The target was a CBM-cenC domain-containing protein from Haliscomenobacter. Its binding site combined a largely hydrophobic stretch of β-strand surface with neighbouring loops, and the binder was a nanobody (VHH). All structures and binding effects described here, however plausible, were computed rather than measured.

Target sequence: MKSNTVLLFALLMLGLACQKEAKTLGEFTFFNDFESQFGYNPNVALGKSHSGRAFFKLDANTEFSPAFIHQFKTIANRGFSKVKFTAYVLMPDPNNLGALVIQVWDPSNQPIKVEQKNFTAKEAGTNRWVELSLELPLAGLYTPENQIRCFVHNPGFQNFYVDDFTVEFVQ

Starting nanobody: EVQLVESGGGLVQPGRSLTLSCAASGSTSILIRRGWYRQAPGKQRELVAAIRADNIGYADSVKGRFTISRDNAKNSIYLQMNSLRPEDTALYYCARRKGRFDPGFYWGQGTQVTVSS

Folding the sequences together gives this model.
Amino acid sequence: MKSNTVLLFALLMLGLACQKEAKTLGEFTFFNDFESQFGYNPNVALGKSHSGRAFFKLDANTEFSPAFIHQFKTIANRGFSKVKFTAYVLMPDPNNLGALVIQVWDPSNQPIKVEQKNFTAKEAGTNRWVELSLELPLAGLYTPENQIRCFVHNPGFQNFYVDDFTVEFVQ
Amino acid sequence: EVQLVESGGGLVQPGRSLTLSCAASGSTSILIRRGWYRQAPGKQRELVAAIRADNIGYADSVKGRFTISRDNAKNSIYLQMNSLRPEDTALYYCARRKGRFDPGFYWGQGTQVTVSS
């Protein structure tokens, strides 16, 4: 099931290569459905995922999901007004909790902005895939050398699942 | 750089208890993950227990027997190990995330725990 050409193109280097289902006017939209990572990442499992067959498991040993990590200059040679991070989350335990996180780091490896959206199973429900999103205005934050990072945080050492990450840069 | 110093290891008989301590240099936000890891000869380093804010996680193999705690005034964490088994024999490391969302850790030098008759 592996295509060396597709895998190389999907490795974040080009950003646009992580293409996904069509989003009208979404040419700066990056998608991770975890399908290409099965067999490489031990936390990627098969089952009743949100899309396809694969999803990512967070557990007591896994505090962070895989992250979208890019310098702004690798995304485009122009600015954007905001970024939107979307993830699907499945929480099997009513006490599950987590956060969507967007960060901007400067070239000296210092975080200059952290935005997060906490979520709980009590609010969003259990045992079903729910869509969660977080936006960050980028005015004053983007320079070509700054780096954006988007991921899901598991601060409670819990078991829950994520799938279908979307990172969209909006003009 | 953060310095982490473990203490409290030793040789004990099965079924007995030990308390490990780890003091950190400087103050540490409760939002930064701290924990205990262990490595037995020939095995990979594995999580034992971790604490962040009011959240605590344990490896399945120690749940119900080990308890992690934190003393913020002493900038320290502890591991109470009860009902010790020979399988708990390992070098126990204290660890702290380098930052709230940093995947990297500072590690201590380790303290040996040996459980044998």
């Amino acid at each position: 099931m592996k295509s060396n050409t597709v895998l190389l193109f999907a490795l974040l280097m080009l950003g646009l290569a992580c293409q996904k289902e069509a989003k009208t006017l979404g040419e700066f939209t990056f998608f991770n459905d975890f399908e290409s990572q099965f067999g490489y990442n031990p936390n990627v499992a098969l089952g009743k995922s949100h899309s396809g067959r694969a999803f990512f498991k967070l557990d007591a040993n896994t505090e962070f999901s895989p992250a979208f990590i890019h310098q702004f200059k690798t995304i485009a040679n122009r600015g954007f007004s905001k970024v939107k991070f979307t993830a699907y989350v499945l929480m099997p335990d009513p006490n599950n909790l987590g956060a969507l996180v967007i960060q901007v780091w400067d070239p000296s490896n210092q975080p200059i902005k952290v935005e997060q959206k906490n979520f709980t199973a009590k609010e969003a429900g259990t045992n079903r895939w729910v869509e969660l999103s977080l936006e960050l205005p980028l005015a004053g934050l983007y320079t070509p050398e700054n780096q954006i990072r988007c991921f899901v945080h598991n601060p409670g050492f819990q078991n829950f699942y994520v799938d279908d990450f979307t990172v969209e840069f909006v003009q | 750089e953060v310095q982490l110093v473990e203490s409290g290891g030793g040789l004990v008989q099965p079924g007995r208890s030990l308390t490990l301590s780890c003091a950190a240099s400087g103050s540490t936000s409760i939002l930064i993950r701290r924990g205990w890891y262990r490595q037995a000869p020939g095995k990979q380093r594995e999580l034992v227990a971790a604490i962040r804010a009011d959240n605590i996680g344990y490896a399945d193999s120690v749940k119900g027997r080990f308890t992690i705690s934190r003393d913020n005034a002493k900038n320290s964490i502890y591991l109470q190990m009860n009902s010790l088994r020979p399988e708990d024999t390992a070098l126990y490391y204290c660890a702290r995330r380098k930052g709230r969302f940093d995947p990297g850790f500072y590690w201590g030098q380790g303290t040996q725990v040996t459980v044998s008759s």

Numbering runs sequentially along each chain and follows no antibody scheme. At the start, Phe101 of the binder's CDR3 lay against target Phe64, Val101, Val114, Phe151 and His153. Binder Arg33 and Arg97 formed salt bridges with target Glu63, CDR2 covered the target loop from Pro155 to Phe157, and framework Leu47 rested on target Ala60 and Asn61.

## Variant 1

Valine in place of Ile51, tyrosine in place of Arg52 and threonine in place of Gly57 lowered predicted affinity relative to the starting design, which remained the incumbent. Arg52 had rested against target Pro155 and Phe157, while the other two residues only grazed Phe157. The variant could not be placed reliably on the target, leaving its contacts unknown.

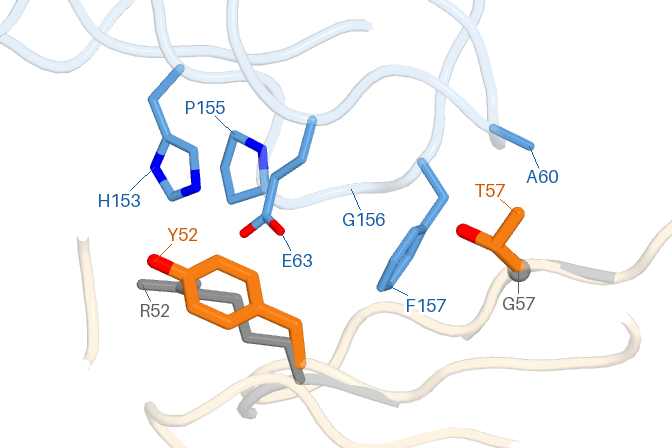
Tyrosine in place of Arg52 and threonine in place of Gly57, overlaid on the incumbent's pose near target Pro155 and Phe157, with old side chains gray, new ones orange and target residues blue. Throughout, dashed lines are the polar contacts of just the one model drawn; the text follows the consensus of the predictions, so the two can differ.

## Variant 2

With glutamine in place of Asn55, lysine in place of Arg100 and asparagine in place of Phe101, predicted binding was, in a word, worse. Asn55 had lain along the target's Pro155 loop, and Arg100 had hydrogen-bonded to target Gln116. No dependable pose emerged, but a small amide would plausibly cover the hydrophobic patch less well than Phe101 had.

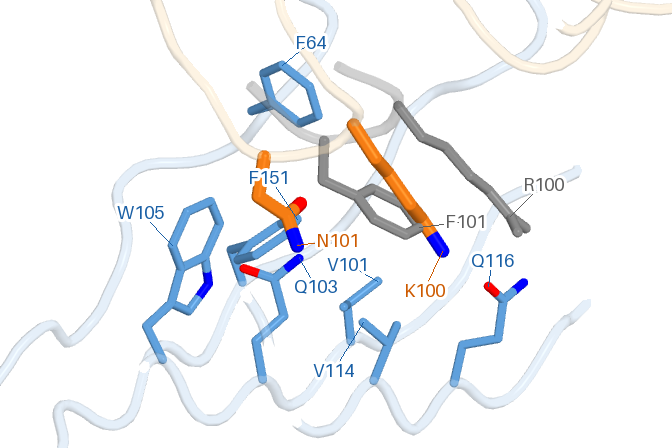
Asparagine in place of Phe101 and lysine in place of Arg100, overlaid on the incumbent's pose near target Phe64, Gln116 and Phe151.

## Variant 3

Introducing tryptophan in place of Ile51 and leucine in place of Arg97 was expected to weaken binding. Arg97 had paired with target Glu63 and leaned on Phe64. Leucine cannot form that salt bridge, although the uncertain pose and the bulky second edit left the cause open.

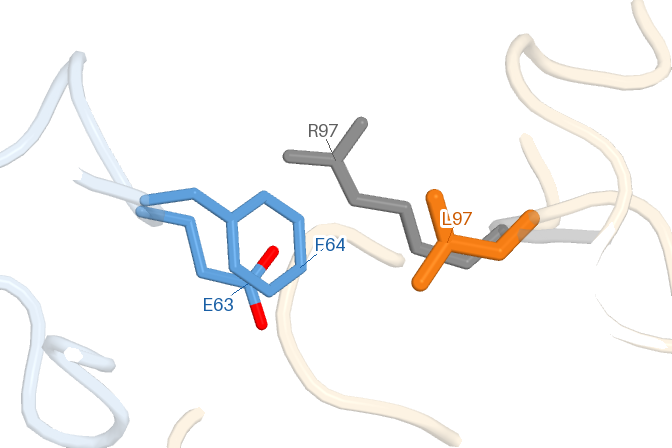
Leucine in place of Arg97, overlaid on the incumbent's pose beside target Glu63 and Phe64.

## Variant 4

With phenylalanine in place of Tyr58, histidine in place of Arg97 and phenylalanine in place of Asp102, recognition was predicted to deteriorate. Tyr58 and Asp102 had only brushed target Ala60 and Phe64, respectively. The new contacts were unresolved, but histidine, shorter and mostly uncharged, was probably a poor substitute for arginine opposite target Glu63.

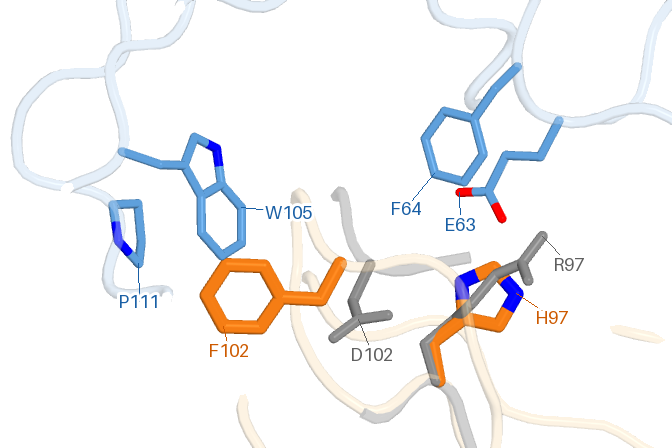
Histidine in place of Arg97 and phenylalanine in place of Asp102, overlaid on the incumbent's pose near target Glu63, Phe64 and Trp105.

## Variant 5

Against the incumbent, lysine in place of Arg52, tryptophan in place of Phe101 and methionine in place of Pro103 raised predicted affinity, and all were carried forward. Position 52 exchanged its packing against target Pro155 and Phe157 for a salt bridge to Glu63 and a hydrogen bond to His153. Binder Arg33 lost its packing against Glu63 but kept the salt bridge.

Trp101 met the same target residues as phenylalanine had, and Met103 stayed against target Phe64. Either the larger ring or the new polar contacts may have helped, but no edit was tested alone.

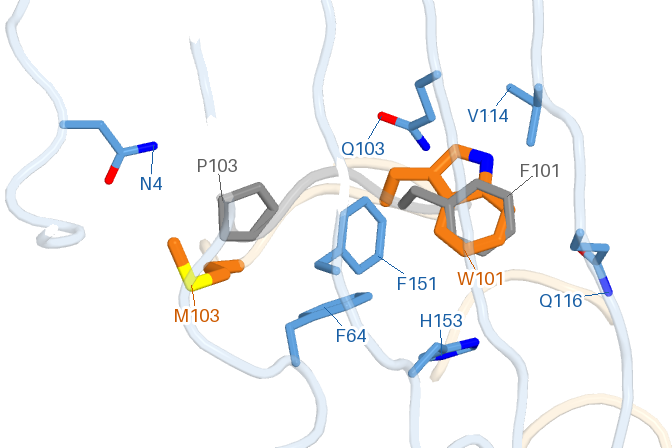
Tryptophan in place of Phe101 and methionine in place of Pro103, with target Phe64, Val114, Phe151 and His153.

## Variant 6

The computed verdict on phenylalanine in place of Trp101, serine in place of Asp102 and proline in place of Met103 was far worse. Trp101 had covered the hydrophobic patch and Met103 had touched target Phe64, which Asp102 scarcely reached. The variant had no trustworthy pose, and because two edits restored residues that had made similar contacts, the size of the loss went unexplained.

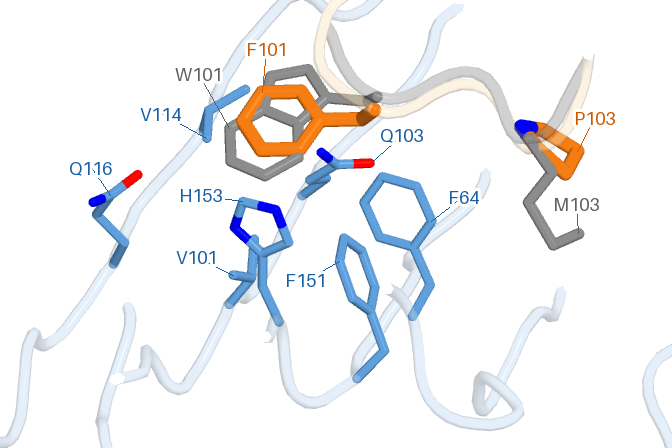
Phenylalanine in place of Trp101 and proline in place of Met103, overlaid on the incumbent's pose near target Phe64 and Phe151.

## Variant 7

Putting tyrosine in place of Arg33 and phenylalanine in place of Ile51 was expected to make binding much weaker. Arg33 had engaged the target through the backbone of Ala60, the charge of Glu63 and the ring of Phe157, whereas Ile51 was peripheral. Lost charge or added bulk could have been responsible, and no reliable structure was available to distinguish them.

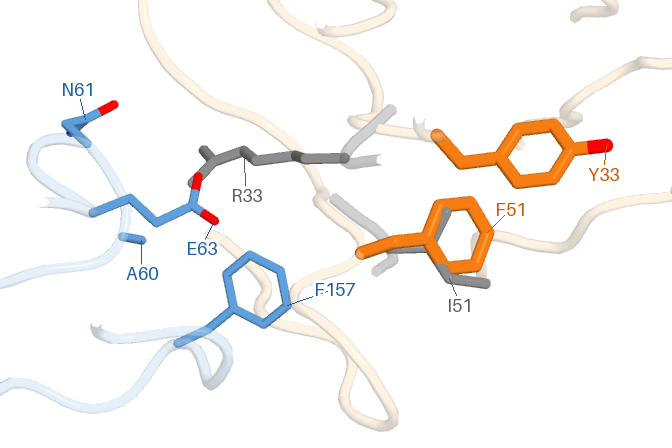
Tyrosine in place of Arg33 and phenylalanine in place of Ile51, overlaid on the incumbent's pose near target Ala60, Glu63 and Phe157.

## Variant 8

Given serine in place of Ala50, arginine in place of Ile51 and tyrosine in place of Arg97, modelled recognition deteriorated sharply. Ala50 had sat against target Phe157, with Ile51 at its fringe. The binding geometry was uncertain, but the edits put polar groups near that ring and removed a charged partner of target Glu63, either of which might have been costly.

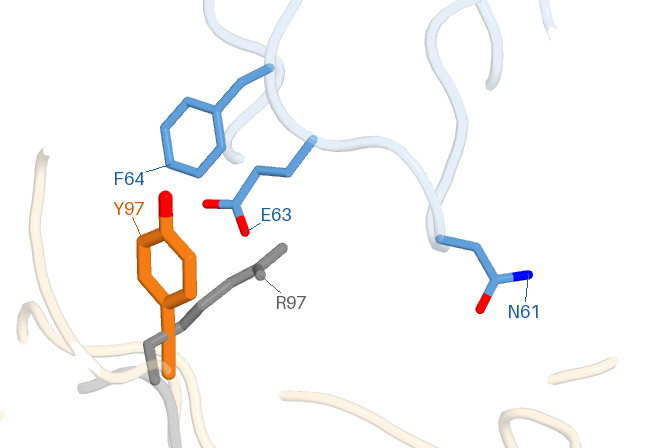
Tyrosine in place of Arg97, overlaid on the incumbent's pose beside target Asn61, Glu63 and Phe64.

## Variant 9

With the incumbent as the baseline, isoleucine in place of Lys52 and phenylalanine in place of Trp101 raised predicted affinity, and this variant became the incumbent. Ile52 gave up lysine's bonds to target Glu63 and His153 and settled against Pro155 and Phe157, nonpolar rings that should suit a branched hydrocarbon. Phe101 kept tryptophan's partners.

Elsewhere, binder Leu47 and Arg97 regained contact with target Asn61 and Phe64, respectively, and binder Arg100 recovered its hydrogen bond to Gln116. The gain could not be assigned to either edit alone.

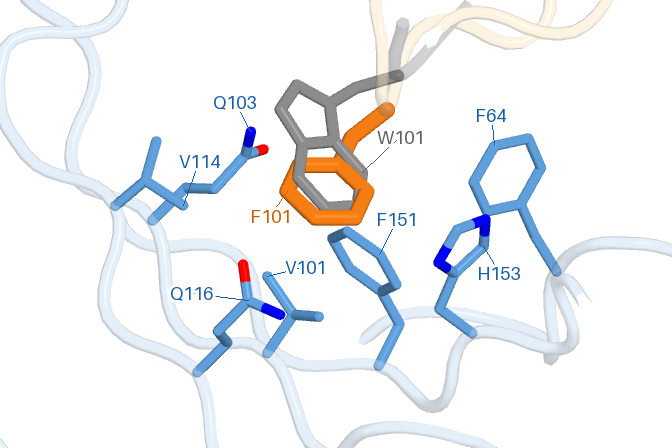
Phenylalanine in place of Trp101, with target Phe64, Val101, Val114, Phe151 and His153.

## Variant 10

Threonine in place of Asp102 and phenylalanine in place of Met103 were best summed up as neutral for predicted binding, and were not retained. Thr102 only skimmed target Phe64 and Trp105, Phe103 held no consistent contact, and binder Arg97 gained packing against target Glu63. Methionine's contact with Phe64 therefore seemed dispensable, or at least easily offset.

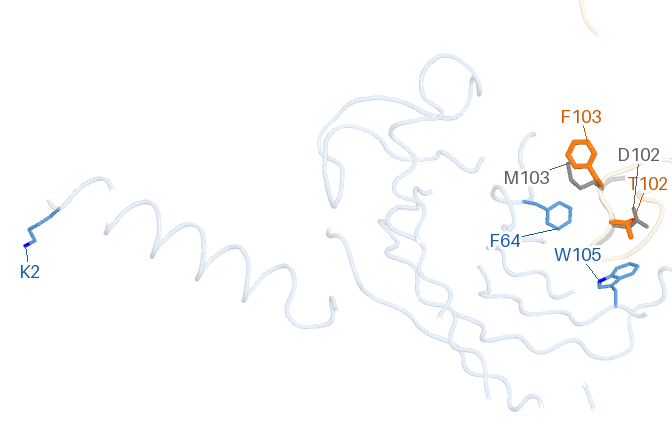
Phenylalanine in place of Met103 and threonine in place of Asp102, with target Phe64 and Trp105.

## Variant 11

Introducing leucine in place of Asn55, isoleucine in place of Phe101 and lysine in place of Met103 was expected to weaken binding greatly. Asn55 had hydrogen-bonded to the backbone of target Pro155, which a leucine side chain cannot do. Isoleucine lacked the flat ring that had covered the hydrophobic patch, and lysine brought charge near target Phe64. Without a credible pose, these explanations remained inferences.

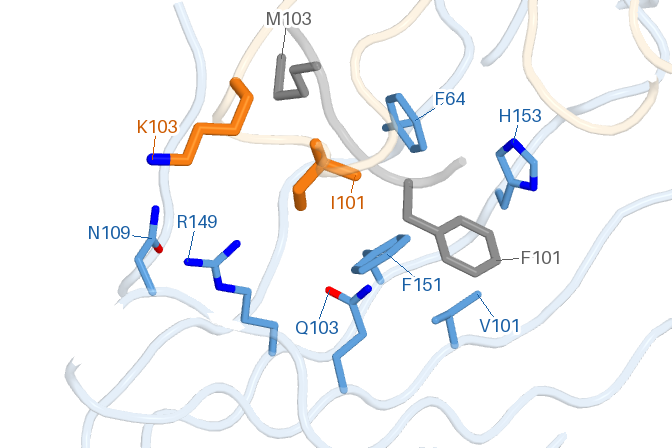
Isoleucine in place of Phe101 and lysine in place of Met103, overlaid on the incumbent's pose near target Phe64, Arg149 and Phe151.

## Variant 12

With tryptophan in place of Ile51, tyrosine in place of Ile52 and methionine in place of Arg97, recognition was predicted to deteriorate severely. The new contacts could not be established. Two large rings may have crowded CDR2 where Ile52 had fitted against target Pro155 and Phe157, and methionine offered target Glu63 no countercharge.

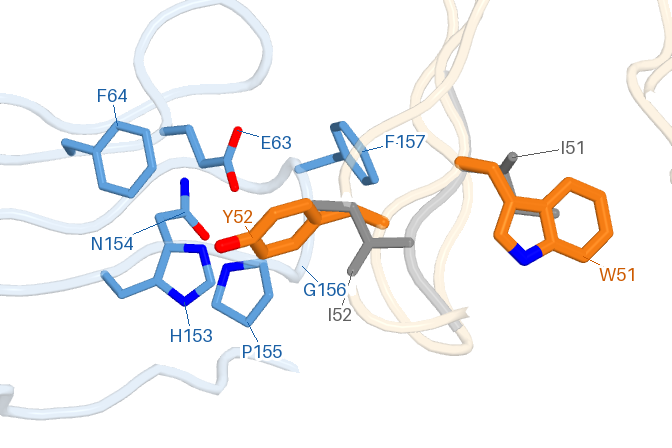
Tyrosine in place of Ile52 and tryptophan in place of Ile51, overlaid on the incumbent's pose near target His153, Pro155 and Phe157.

## Variant 13

Relative to the incumbent, histidine in place of Arg33, arginine in place of Ile52 and isoleucine in place of Asp102 greatly lowered predicted affinity. His33 replaced the salt bridge to target Glu63 with a hydrogen bond and lay against Glu63 and Phe157. Positions 52 and 102 kept their partners, but binder Asn55 and Arg100 lost their hydrogen bonds to target Pro155 and Gln116. The penalty may thus have been spread across the interface.

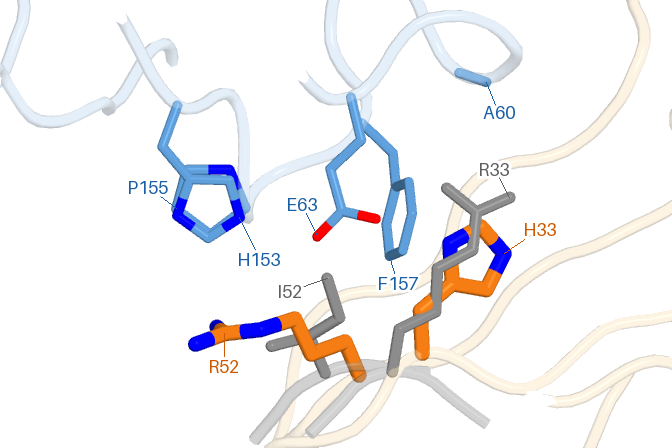
Arginine in place of Ile52 and histidine in place of Arg33, with target Glu63, Pro155 and Phe157.

## Variant 14

The predicted effect of threonine in place of Arg33 and leucine in place of Ile56 was, in a word, neutral, so the incumbent stood. Thr33 touched target Glu63 and hydrogen-bonded to it, while Leu56 stayed marginal. Binder Asn55, Phe101 and Met103 gained packing against target Pro155, Gln116 and Phe151, respectively. The salt bridge from position 33 was apparently replaceable here, perhaps because these contacts compensated.

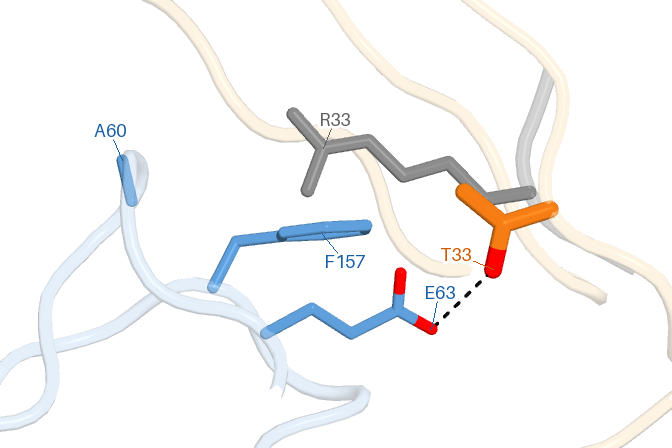
Threonine in place of Arg33, with target Ala60, Glu63 and Phe157.

## Variant 15

Putting threonine in place of Ile56, tryptophan in place of Phe101 and proline in place of Met103 was expected to tighten binding, and all were carried forward. Thr56 only grazed target Gly156 and Phe157, and Trp101 occupied the same patch as before. Pro103 scarcely reached target Phe64, against which binder Arg97 no longer packed. The broader indole may have buried more surface, but the contacts did not explain the gain, and the opposite exchange had accompanied an improvement in variant 9.

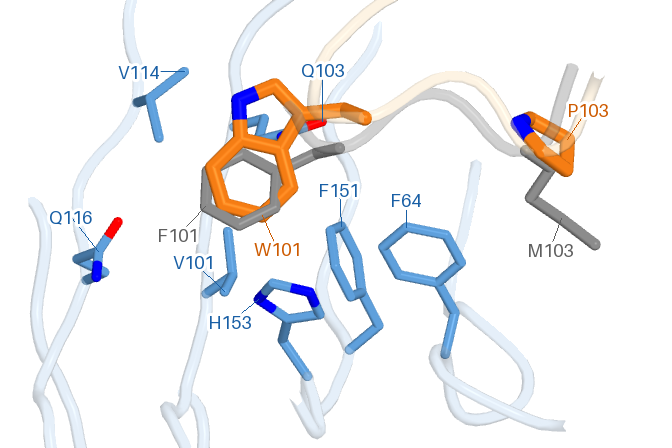
Tryptophan in place of Phe101 and proline in place of Met103, with target Phe64, Val101, Val114 and Phe151.

## Variant 16

Given glutamate in place of Ala50 and serine in place of Trp101, modelled recognition deteriorated steeply. No convincing pose was obtained. Serine would probably leave bare the hydrophobic patch that tryptophan had covered, while glutamate would force a larger, charged group into alanine's place against target Phe157.

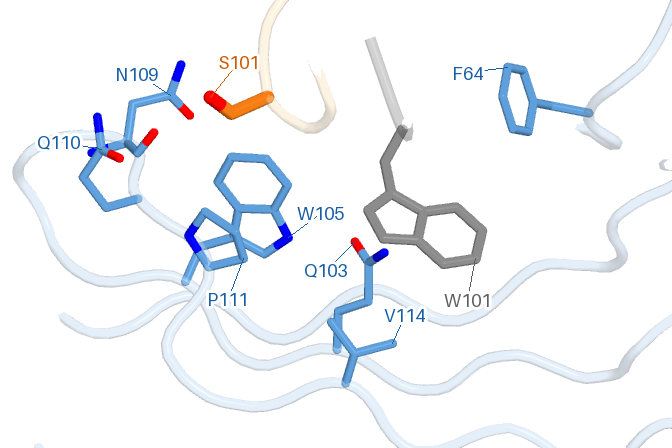
Serine in place of Trp101, overlaid on the incumbent's pose near target Phe64, Gln103 and Val114.

## The resulting design

Variant 15 was the best overall, with predicted binding far better than that of the starting nanobody. Its net edits were isoleucine in place of Arg52, threonine in place of Ile56 and tryptophan in place of Phe101, and its interface was modelled with moderate confidence.

Final nanobody: EVQLVESGGGLVQPGRSLTLSCAASGSTSILIRRGWYRQAPGKQRELVAAIIADNTGYADSVKGRFTISRDNAKNSIYLQMNSLRPEDTALYYCARRKGRWDPGFYWGQGTQVTVSS

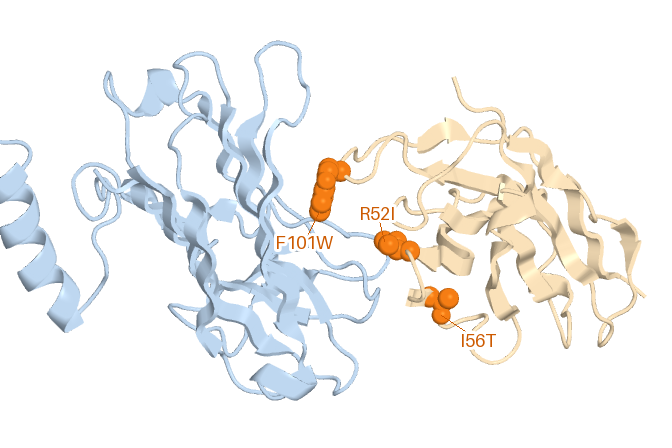
The final complex, with the target pale blue, the binder pale orange and side chains that differ from the start as orange spheres.

Because edits always came in groups, the preferences at individual positions were inferred. The predictions favored an aromatic residue, tryptophan or phenylalanine, at binder position 101 to cover target Phe64, Val101, Val114, Phe151 and His153. Against the target loop from Pro155 to Phe157, they favored a small Ala50, a nonpolar Ile52 and a polar Asn55. Target Glu63 was best served by binder Arg97 together with Arg33, although threonine was tolerated at position 33 in one combination. Binder Arg100 added a hydrogen bond to target Gln116, while binder positions 56, 102 and 103 allowed some variety.

The predictions disfavored every variant that removed the binder's aromatic ring at 101, replaced Arg97 or Asn55, made position 50 polar or charged, or put tyrosine at 52 or a ring at 33. The same held for every replacement of Ile51, which argued for leaving it alone even though it hardly reached the target.